Mutating a minibinder against a ribonuclease P protein

The target is the ribonuclease P protein component from Chloroflexota, or possibly one domain of it: MSIQRIGREQRLRLKSDFENLRDQGKSRSNTFLVVRTVPNGLKHSRYGFIVSKRTSPLAVNRNRIKRILRDVISRIPLREERDILFIARKSALNATHAELLNATWHLCNKLELLHADGRETTTSKLR

The starting design is a 63-residue minibinder: MSMEEKVDKMTKKEAVEYLIEELKKKGINAEKEVRLRASLMLGFGATKKQLLQMYKNVVDDYQ

A model of the two together, with the target as the first chain:
Amino acid sequence: MSIQRIGREQRLRLKSDFENLRDQGKSRSNTFLVVRTVPNGLKHSRYGFIVSKRTSPLAVNRNRIKRILRDVISRIPLREERDILFIARKSALNATHAELLNATWHLCNKLELLHADGRETTTSKLR
Amino acid sequence: MSMEEKVDKMTKKEAVEYLIEELKKKGINAEKEVRLRASLMLGFGATKKQLLQMYKNVVDDYQ
């Protein structure tokens, strides 16, 4: 299993891609962030990151949290074939990297976004 | 003694092993995932309280 930095081709760019995620996406949230996802019909996944001005009015702080989230997410064994949007909530501004990793991993698991090689079969599924 | 009290008395490495054993006792086969997740969290400077929260999240995910 390989964890890679998110490249240019793996970033959501078009307004319509974000609107599709907003309108059609499956969603889970916790204290730190919201994750939305939709199948994309591609061989790879694409990622988007939103930190609103309401969450943090200073661009330097918004860019800082986006960088932290990109680093954290690059380490999670995410599946392919999904558009995935990560939206920071206000509490993410003061969260540690470890808290963000744990919180993001949990939401990704709930949304079935983990790579199959990175998940183990639960005993409940085997019984 | 509560799991929180036991973890508080351990080193971080001891806590990871303890939490993996507690998952096994619950019948949760997640050792590989938990070792990777804990390793990354520790590389980010996770506290033992944060490792315990990870354990609780894993239990929730597998039940």
């Amino acid at each position: 299993m390989s964890i890679q930095r998110i490249g240019r081709e793996q970033r959501l760019r078009l307004k319509s891609d974000f609107e599709n995620l907003r309108d059609q996406g499956k969603s889970r949230s916790n204290t730190f962030l919201v994750v939305r996802t939709v199948p994309n019909g591609l061989k790879h996944s694409r990622y988007g990151f939103i930190v609103s001005k309401r969450t943090s009015p200073l661009a330097v702080n918004r860019n800082r949290i986006k960088r932290i989230l990109r680093d954290v997410i690059s380490r999670i064994p995410l599946r392919e074939e999904r558009d995935i949007l990560f939206i920071a909530r206000k509490s993410a501004l003061n969260a540690t990297h470890a808290e963000l990793l744990n919180a993001t991993w949990h939401l990704c698991n709930k949304l079935e976004l983990l790579h199959a090689d990175g998940r183990e079969t639960t005993t409940s599924k085997l019984r | 003694m509560s799991m929180e009290e036991k973890v508080d008395k351990m080193t971080k490495k001891e806590a990871v092993e303890y939490l993996i054993e507690e998952l096994k006792k619950k019948g949760i086969n997640a050792e590989k995932e938990v070792r990777l997740r804990a390793s990354l969290m520790l590389g980010f400077g996770a506290t033992k309280k944060q490792l315990l929260q990870m354990y609780k999240n894993v239990v929730d995910d597998y039940q």

The site on the target is mostly helical, comprising D71, V72 and R75 together with H97, A98, E99, L101, N102, W105, H106, N109 and K110. Loops contribute P77, L114 and A116. The binder meets it with helices 3 and 4. Below, residues numbered up to 63 are the binder's, and all higher numbers are the target's.

Every structure and effect reported here comes from computer prediction, not measurement. Each variant is made from, and compared with, the best design so far, called the reference.

Binder V34, in helix 3, has no steady target contact. Is V34I a neutral change for predicted binding?

Result: Yes, neutral, and the starting design remains the reference. I34 makes no steady contact either, which probably explains why the extra carbon matters little.

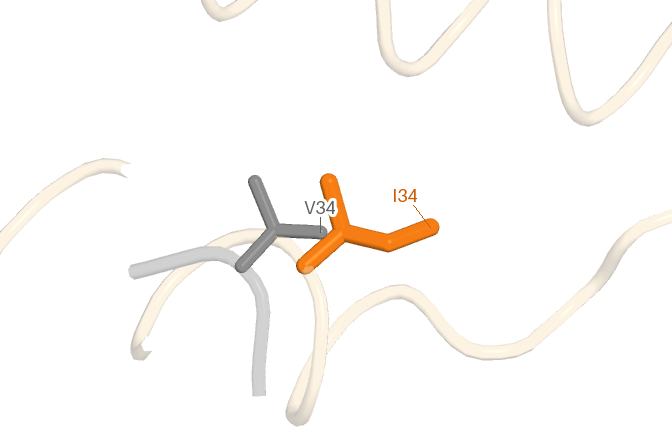
V34I, with no target residue near enough to draw; close-ups show the old side chain in gray, the new one in orange and target residues in blue. In every panel, a dashed line is a polar contact in that particular model; the text counts only contacts that most of the models share.

L40, in helix 3, rests against target R75 and W105. Does L40M make the modelled association less stable?

Result: No, stability is about the same, and leucine stays. M40 touches the same residues, while binder F44 adds contacts with D71 and V72. Either flexible or branched hydrophobic bulk seems to serve here.

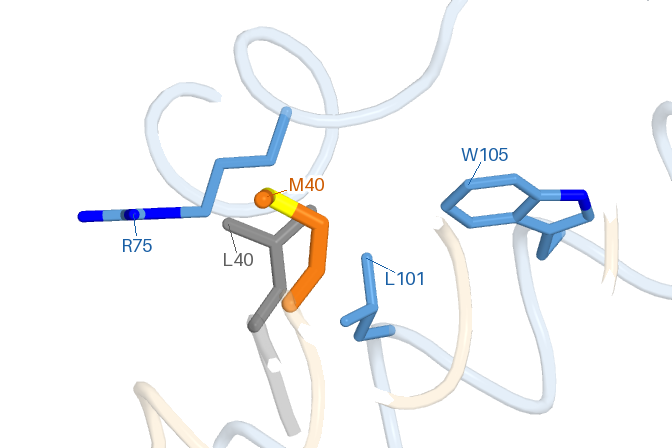
L40M with target R75, L101 and W105.

F44, in helix 3, lies against target R75, H97, A98 and L101. Does F44H improve predicted binding?

Result: No, it is a regression. The variant cannot be placed on the target with confidence, so its contacts are unknown. A smaller, more polar ring may be a poor match for the nonpolar surfaces that phenylalanine covers.

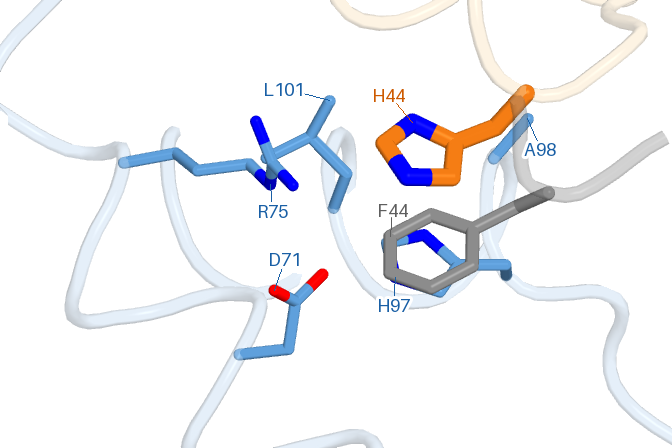
F44H with target D71, R75, H97, A98 and L101.

A46, in a binder loop, only grazes target A98. What is the call on A46F: keep, cut or indifferent?

Result: Cut; predicted binding worsens greatly, and no reliable pose emerges. A large ring may crowd the target or distort the loop.

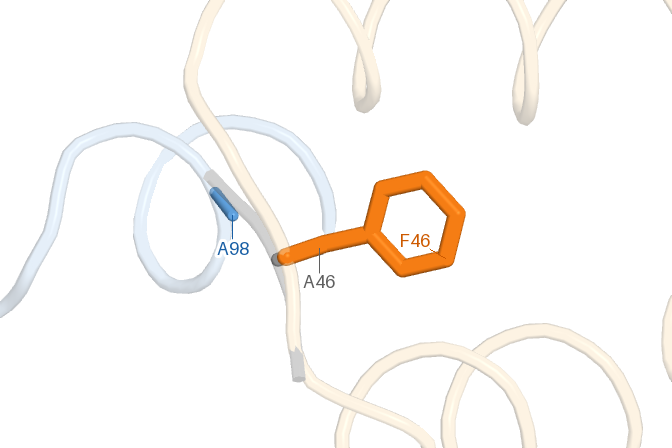
A46F with target A98.

Q50, in helix 4, leans on target E99. Does modelled binding survive Q50D intact?

Result: Yes, and it improves, so this variant becomes the reference. D50 touches A98 and makes a backbone hydrogen bond with N102, while binder R37 and M54 lose their contacts with N102. The shorter side chain may let the helix seat better. Its negative charge lies near that of E99, however, so the contacts explain the gain only partly.

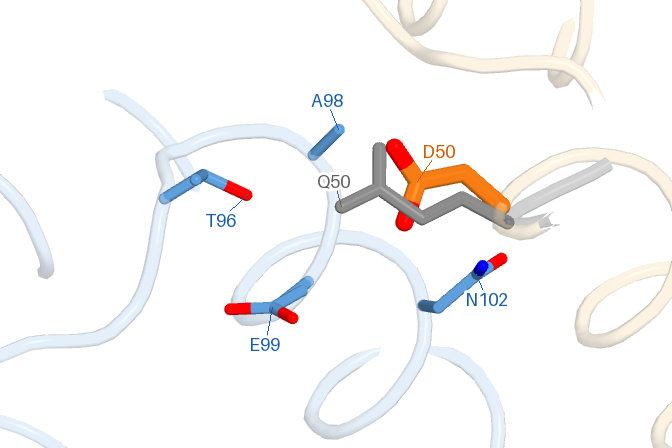
Q50D with target T96, A98, E99 and N102.

D60, in helix 4, touches and hydrogen-bonds to target H106 and forms a salt bridge with K110. How does D60Y compare with the reference in predicted affinity?

Result: It falls far short. Y60 still touches H106, but the hydrogen bond and salt bridge are gone. An uncharged ring apparently cannot replace a carboxylate facing a lysine.

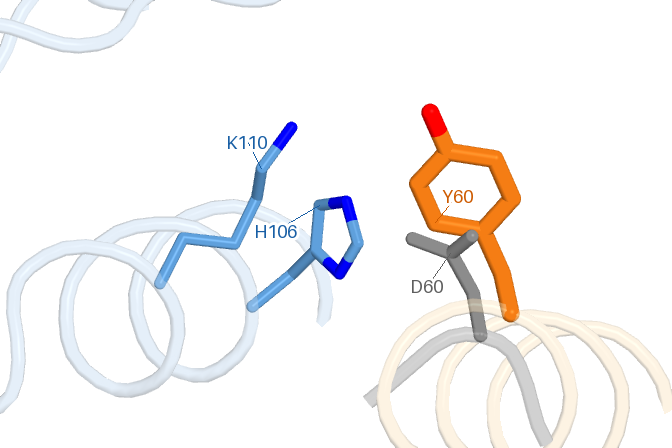
D60Y with target H106 and K110.

In the current reference, F44 contacts target R75, H97 and L101. Is F44G neutral as far as predicted binding goes?

Result: No, it is highly detrimental, and the pose is uncertain. Glycine leaves no side chain to cover this patch and also tends to destabilize helices; either could contribute.

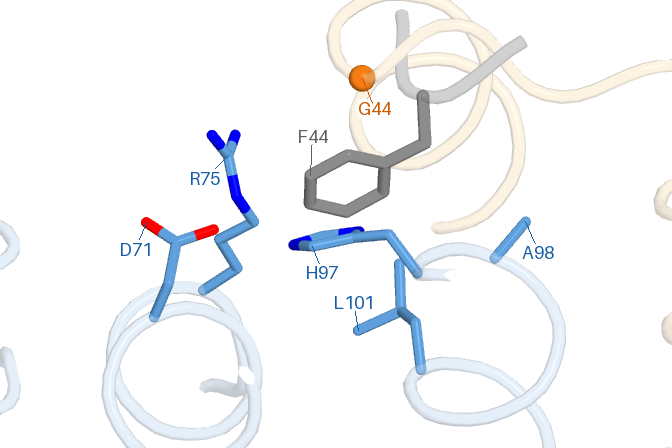
F44G with target D71, R75, H97, A98 and L101.

N57, in helix 4, sits against target H106. Does N57S make the computed association less stable?

Result: Yes, it becomes less stable. S57 only brushes N102 and H106. Binder R37 regains its hydrogen bond to N102, but D50 loses its bond there and D60 its bond to H106. Serine is probably too short to support this part of the interface.

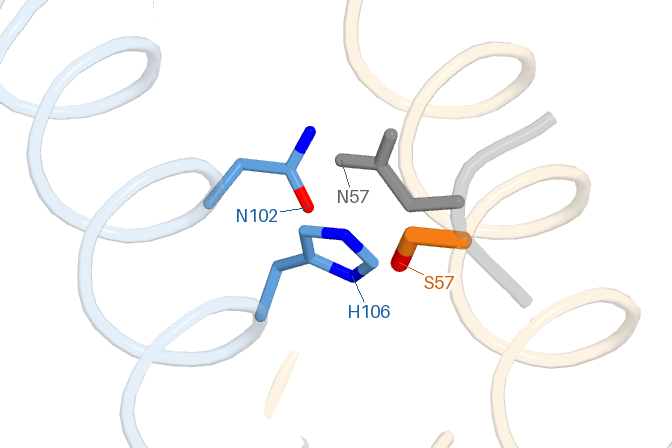
N57S with target N102 and H106.

E33, in helix 3, now makes only glancing contact with target W105 and R119. Does E33R represent an improvement in predicted binding?

Result: No, a large regression. R33 reaches L114 and hydrogen-bonds to the backbone of H115, while binder D50 loses its contacts with A98 and N102. Reversing the charge near R119 may be unfavorable, or the long side chain may shift the binder. New contacts need not mean a better interface.

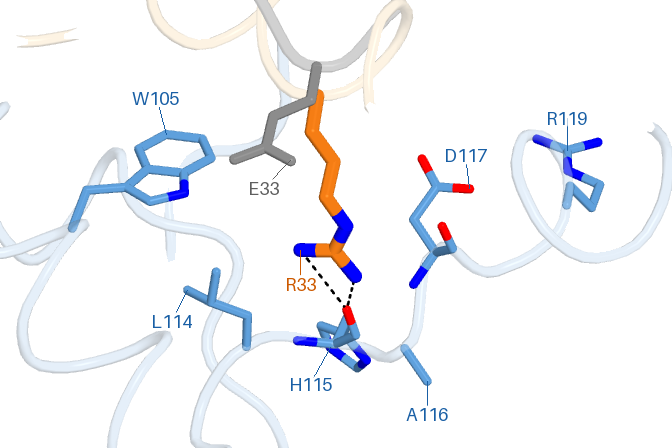
E33R with target W105, L114, H115, A116, D117 and R119.

K32, in helix 3, has no lasting contact with the target. Keep, cut or indifferent on K32F?

Result: Cut; modelled binding worsens. F32 meets target E120, and binder R37 and N57 gain hydrogen bonds to N102, but D50 again loses A98 and N102. A nonpolar ring is a poor partner for glutamate and may draw the binder into a less favorable position.

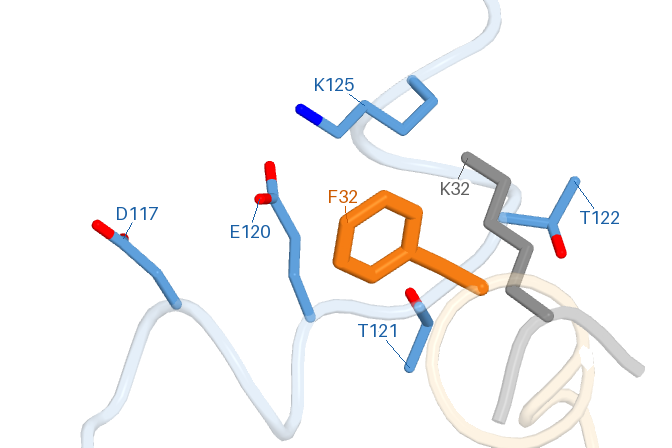
K32F with target D117, E120, T121, T122 and K125.

F44T replaces the helix 3 ring that contacts target R75, H97 and L101. Does predicted binding survive intact?

Result: No, it weakens. T44 retains only the contact with H97. Together with the histidine and glycine variants, this suggests that the position needs a large hydrophobic side chain to span the patch.

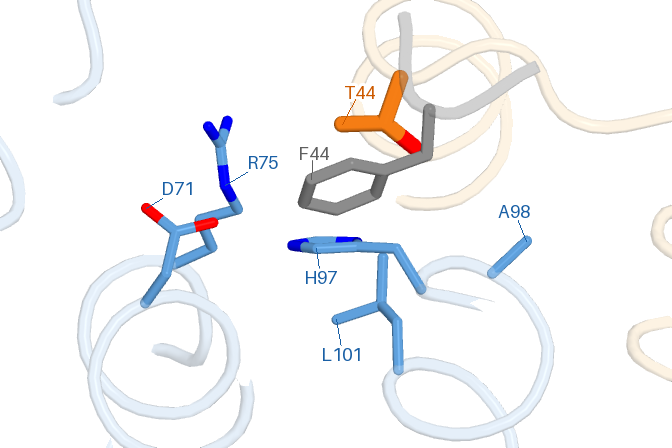
F44T with target D71, R75, H97, A98 and L101.

R37, in helix 3, lies against target W105. How does R37Y compare with the reference in expected affinity?

Result: It far outperforms the reference and takes its place, with Q50D retained. Y37 keeps the W105 contact and both touches and hydrogen-bonds to N102. Tyrosine plausibly suits this mixed surface by offering a flat ring to the tryptophan and a hydroxyl to the asparagine.

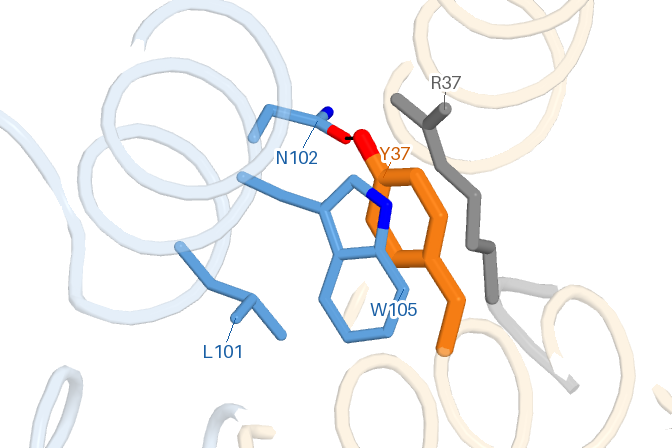
R37Y with target L101, N102 and W105.

N29, in a binder loop, makes no steady target contact. Is N29K a neutral change for computed binding?

Result: No, it is beneficial, and the reference becomes N29K/R37Y/Q50D. K29 has no steady contact either. Elsewhere, binder Y37 gains L101, and binder Y62 hydrogen-bonds to W105 and touches N109. The effect appears indirect, and the contacts do not show how lysine brings it about.

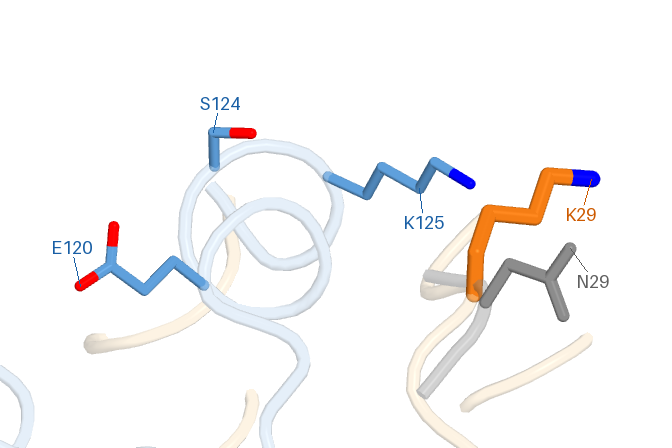
N29K with target E120, S124 and K125.

Loop residue A46 still just skims target A98. Does A46K make the predicted association less stable?

Result: Yes, much less stable, with no dependable pose. Lysine and phenylalanine differ in chemistry but fare alike, which points to size as the likely problem.

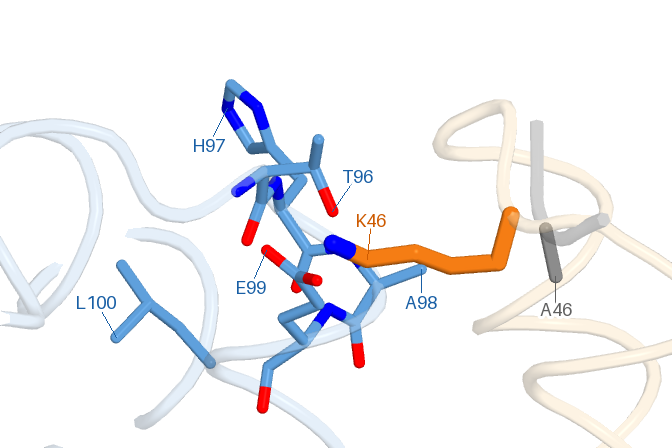
A46K laid onto the earlier design's pose, with target T96, H97, A98, E99 and L100.

M41, in helix 3, nestles against target A98, L101 and N102. Is M41L an improvement in modelled binding?

Result: No; it is neither better nor worse, and methionine stays. L41 keeps A98 and L101 but not N102. Binder D61 gains a hydrogen bond to N109 as Y62 loses one to W105. Covering the hydrophobic pair seems to be enough.

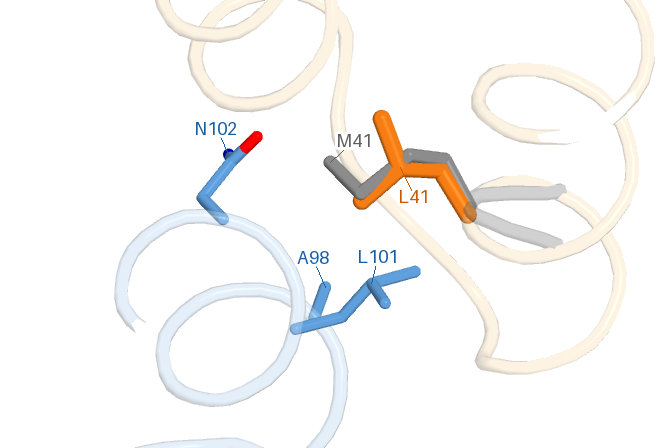
M41L with target A98, L101 and N102.

Q53, in helix 4, touches target N102. What is the call on Q53T: keep, cut or indifferent?

Result: Indifferent; predicted binding is flat, and glutamine stays. T53 also touches N102, so this contact does not appear to need a long side chain.

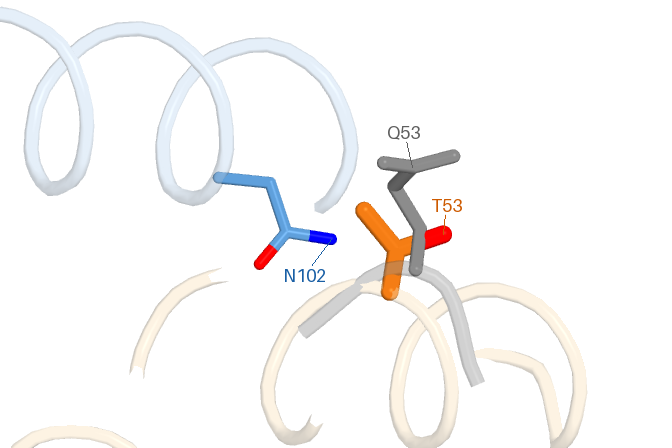
Q53T with target N102.

Y37, in helix 3, contacts target L101, N102 and W105 and hydrogen-bonds to N102. Does computed binding survive Y37S intact?

Result: No, it weakens greatly, and the binder's placement becomes uncertain. Serine has a hydroxyl but lacks the reach and surface of the ring. Given that arginine also does much worse than tyrosine, the combination of ring and hydroxyl probably matters.

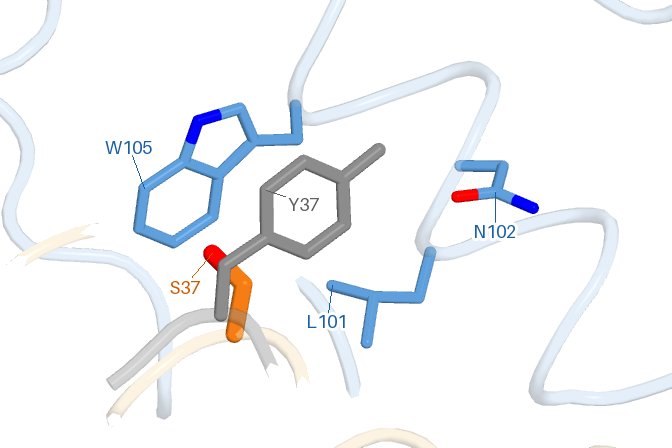
Y37S laid onto the earlier design's pose, with target L101, N102 and W105.

K26, in helix 2, has no steady contact with the target. How does K26R compare with the reference in predicted affinity?

Result: It matches the reference closely and is not adopted. R26 forms no steady contact, although binder D61 gains a hydrogen bond to N109. Preserving the charge away from the interface seems to change little.

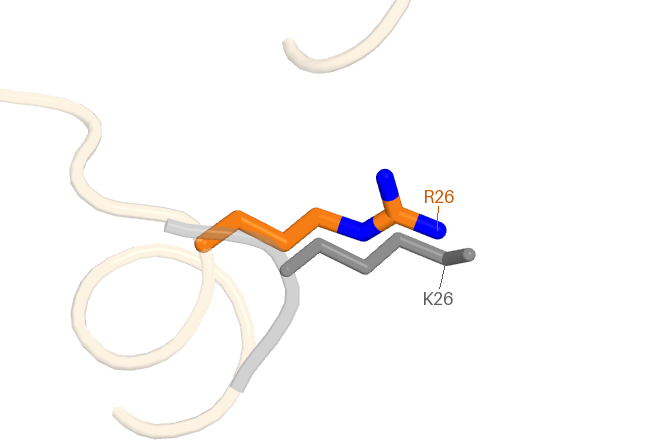
K26R, with no target residue near enough to draw.

The best design overall is N29K/R37Y/Q50D, which has a confidently modelled interface and is predicted to bind far better than the starting design: MSMEEKVDKMTKKEAVEYLIEELKKKGIKAEKEVRLYASLMLGFGATKKDLLQMYKNVVDDYQ

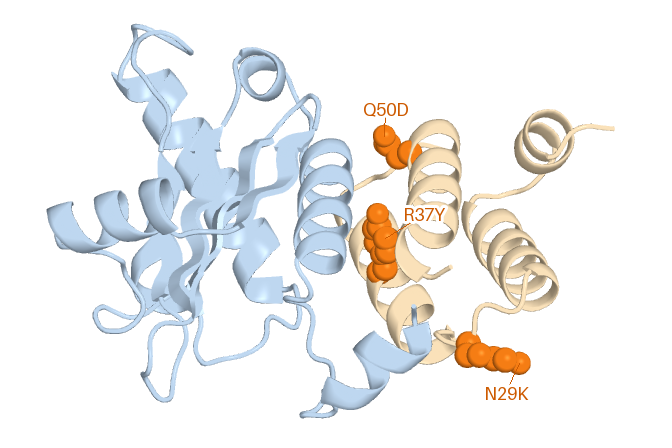
The final complex, with the target in pale blue, the binder in pale orange and the side chains that differ from the start as orange spheres.

The predictions favor a binder whose helix 3 carries substantial aromatic and hydrophobic surface. Phenylalanine at position 44 spans target V72, R75, H97, A98 and L101, and tyrosine at 37 covers L101 and W105 while hydrogen-bonding to N102. Between them, positions 40 and 41 accept either leucine or methionine.

On helix 4, the predictions favor polar and acidic side chains: aspartate at 50 beside target A98 and N102, asparagine at 57 against H106, and aspartate at 60 paired with K110. Position 53 accepts glutamine or threonine. Binder D61 also pairs with K110 and Y62 hydrogen-bonds to W105, though neither is tested by mutation. Lysine at 29 is favored without any steady contact of its own.

The predictions argue against shrinking the side chains at binder positions 37, 44 and 57, enlarging A46, trading the charge of D60 for a ring, and placing arginine at 33 or phenylalanine at 32, even though those last two each gain contact with the target.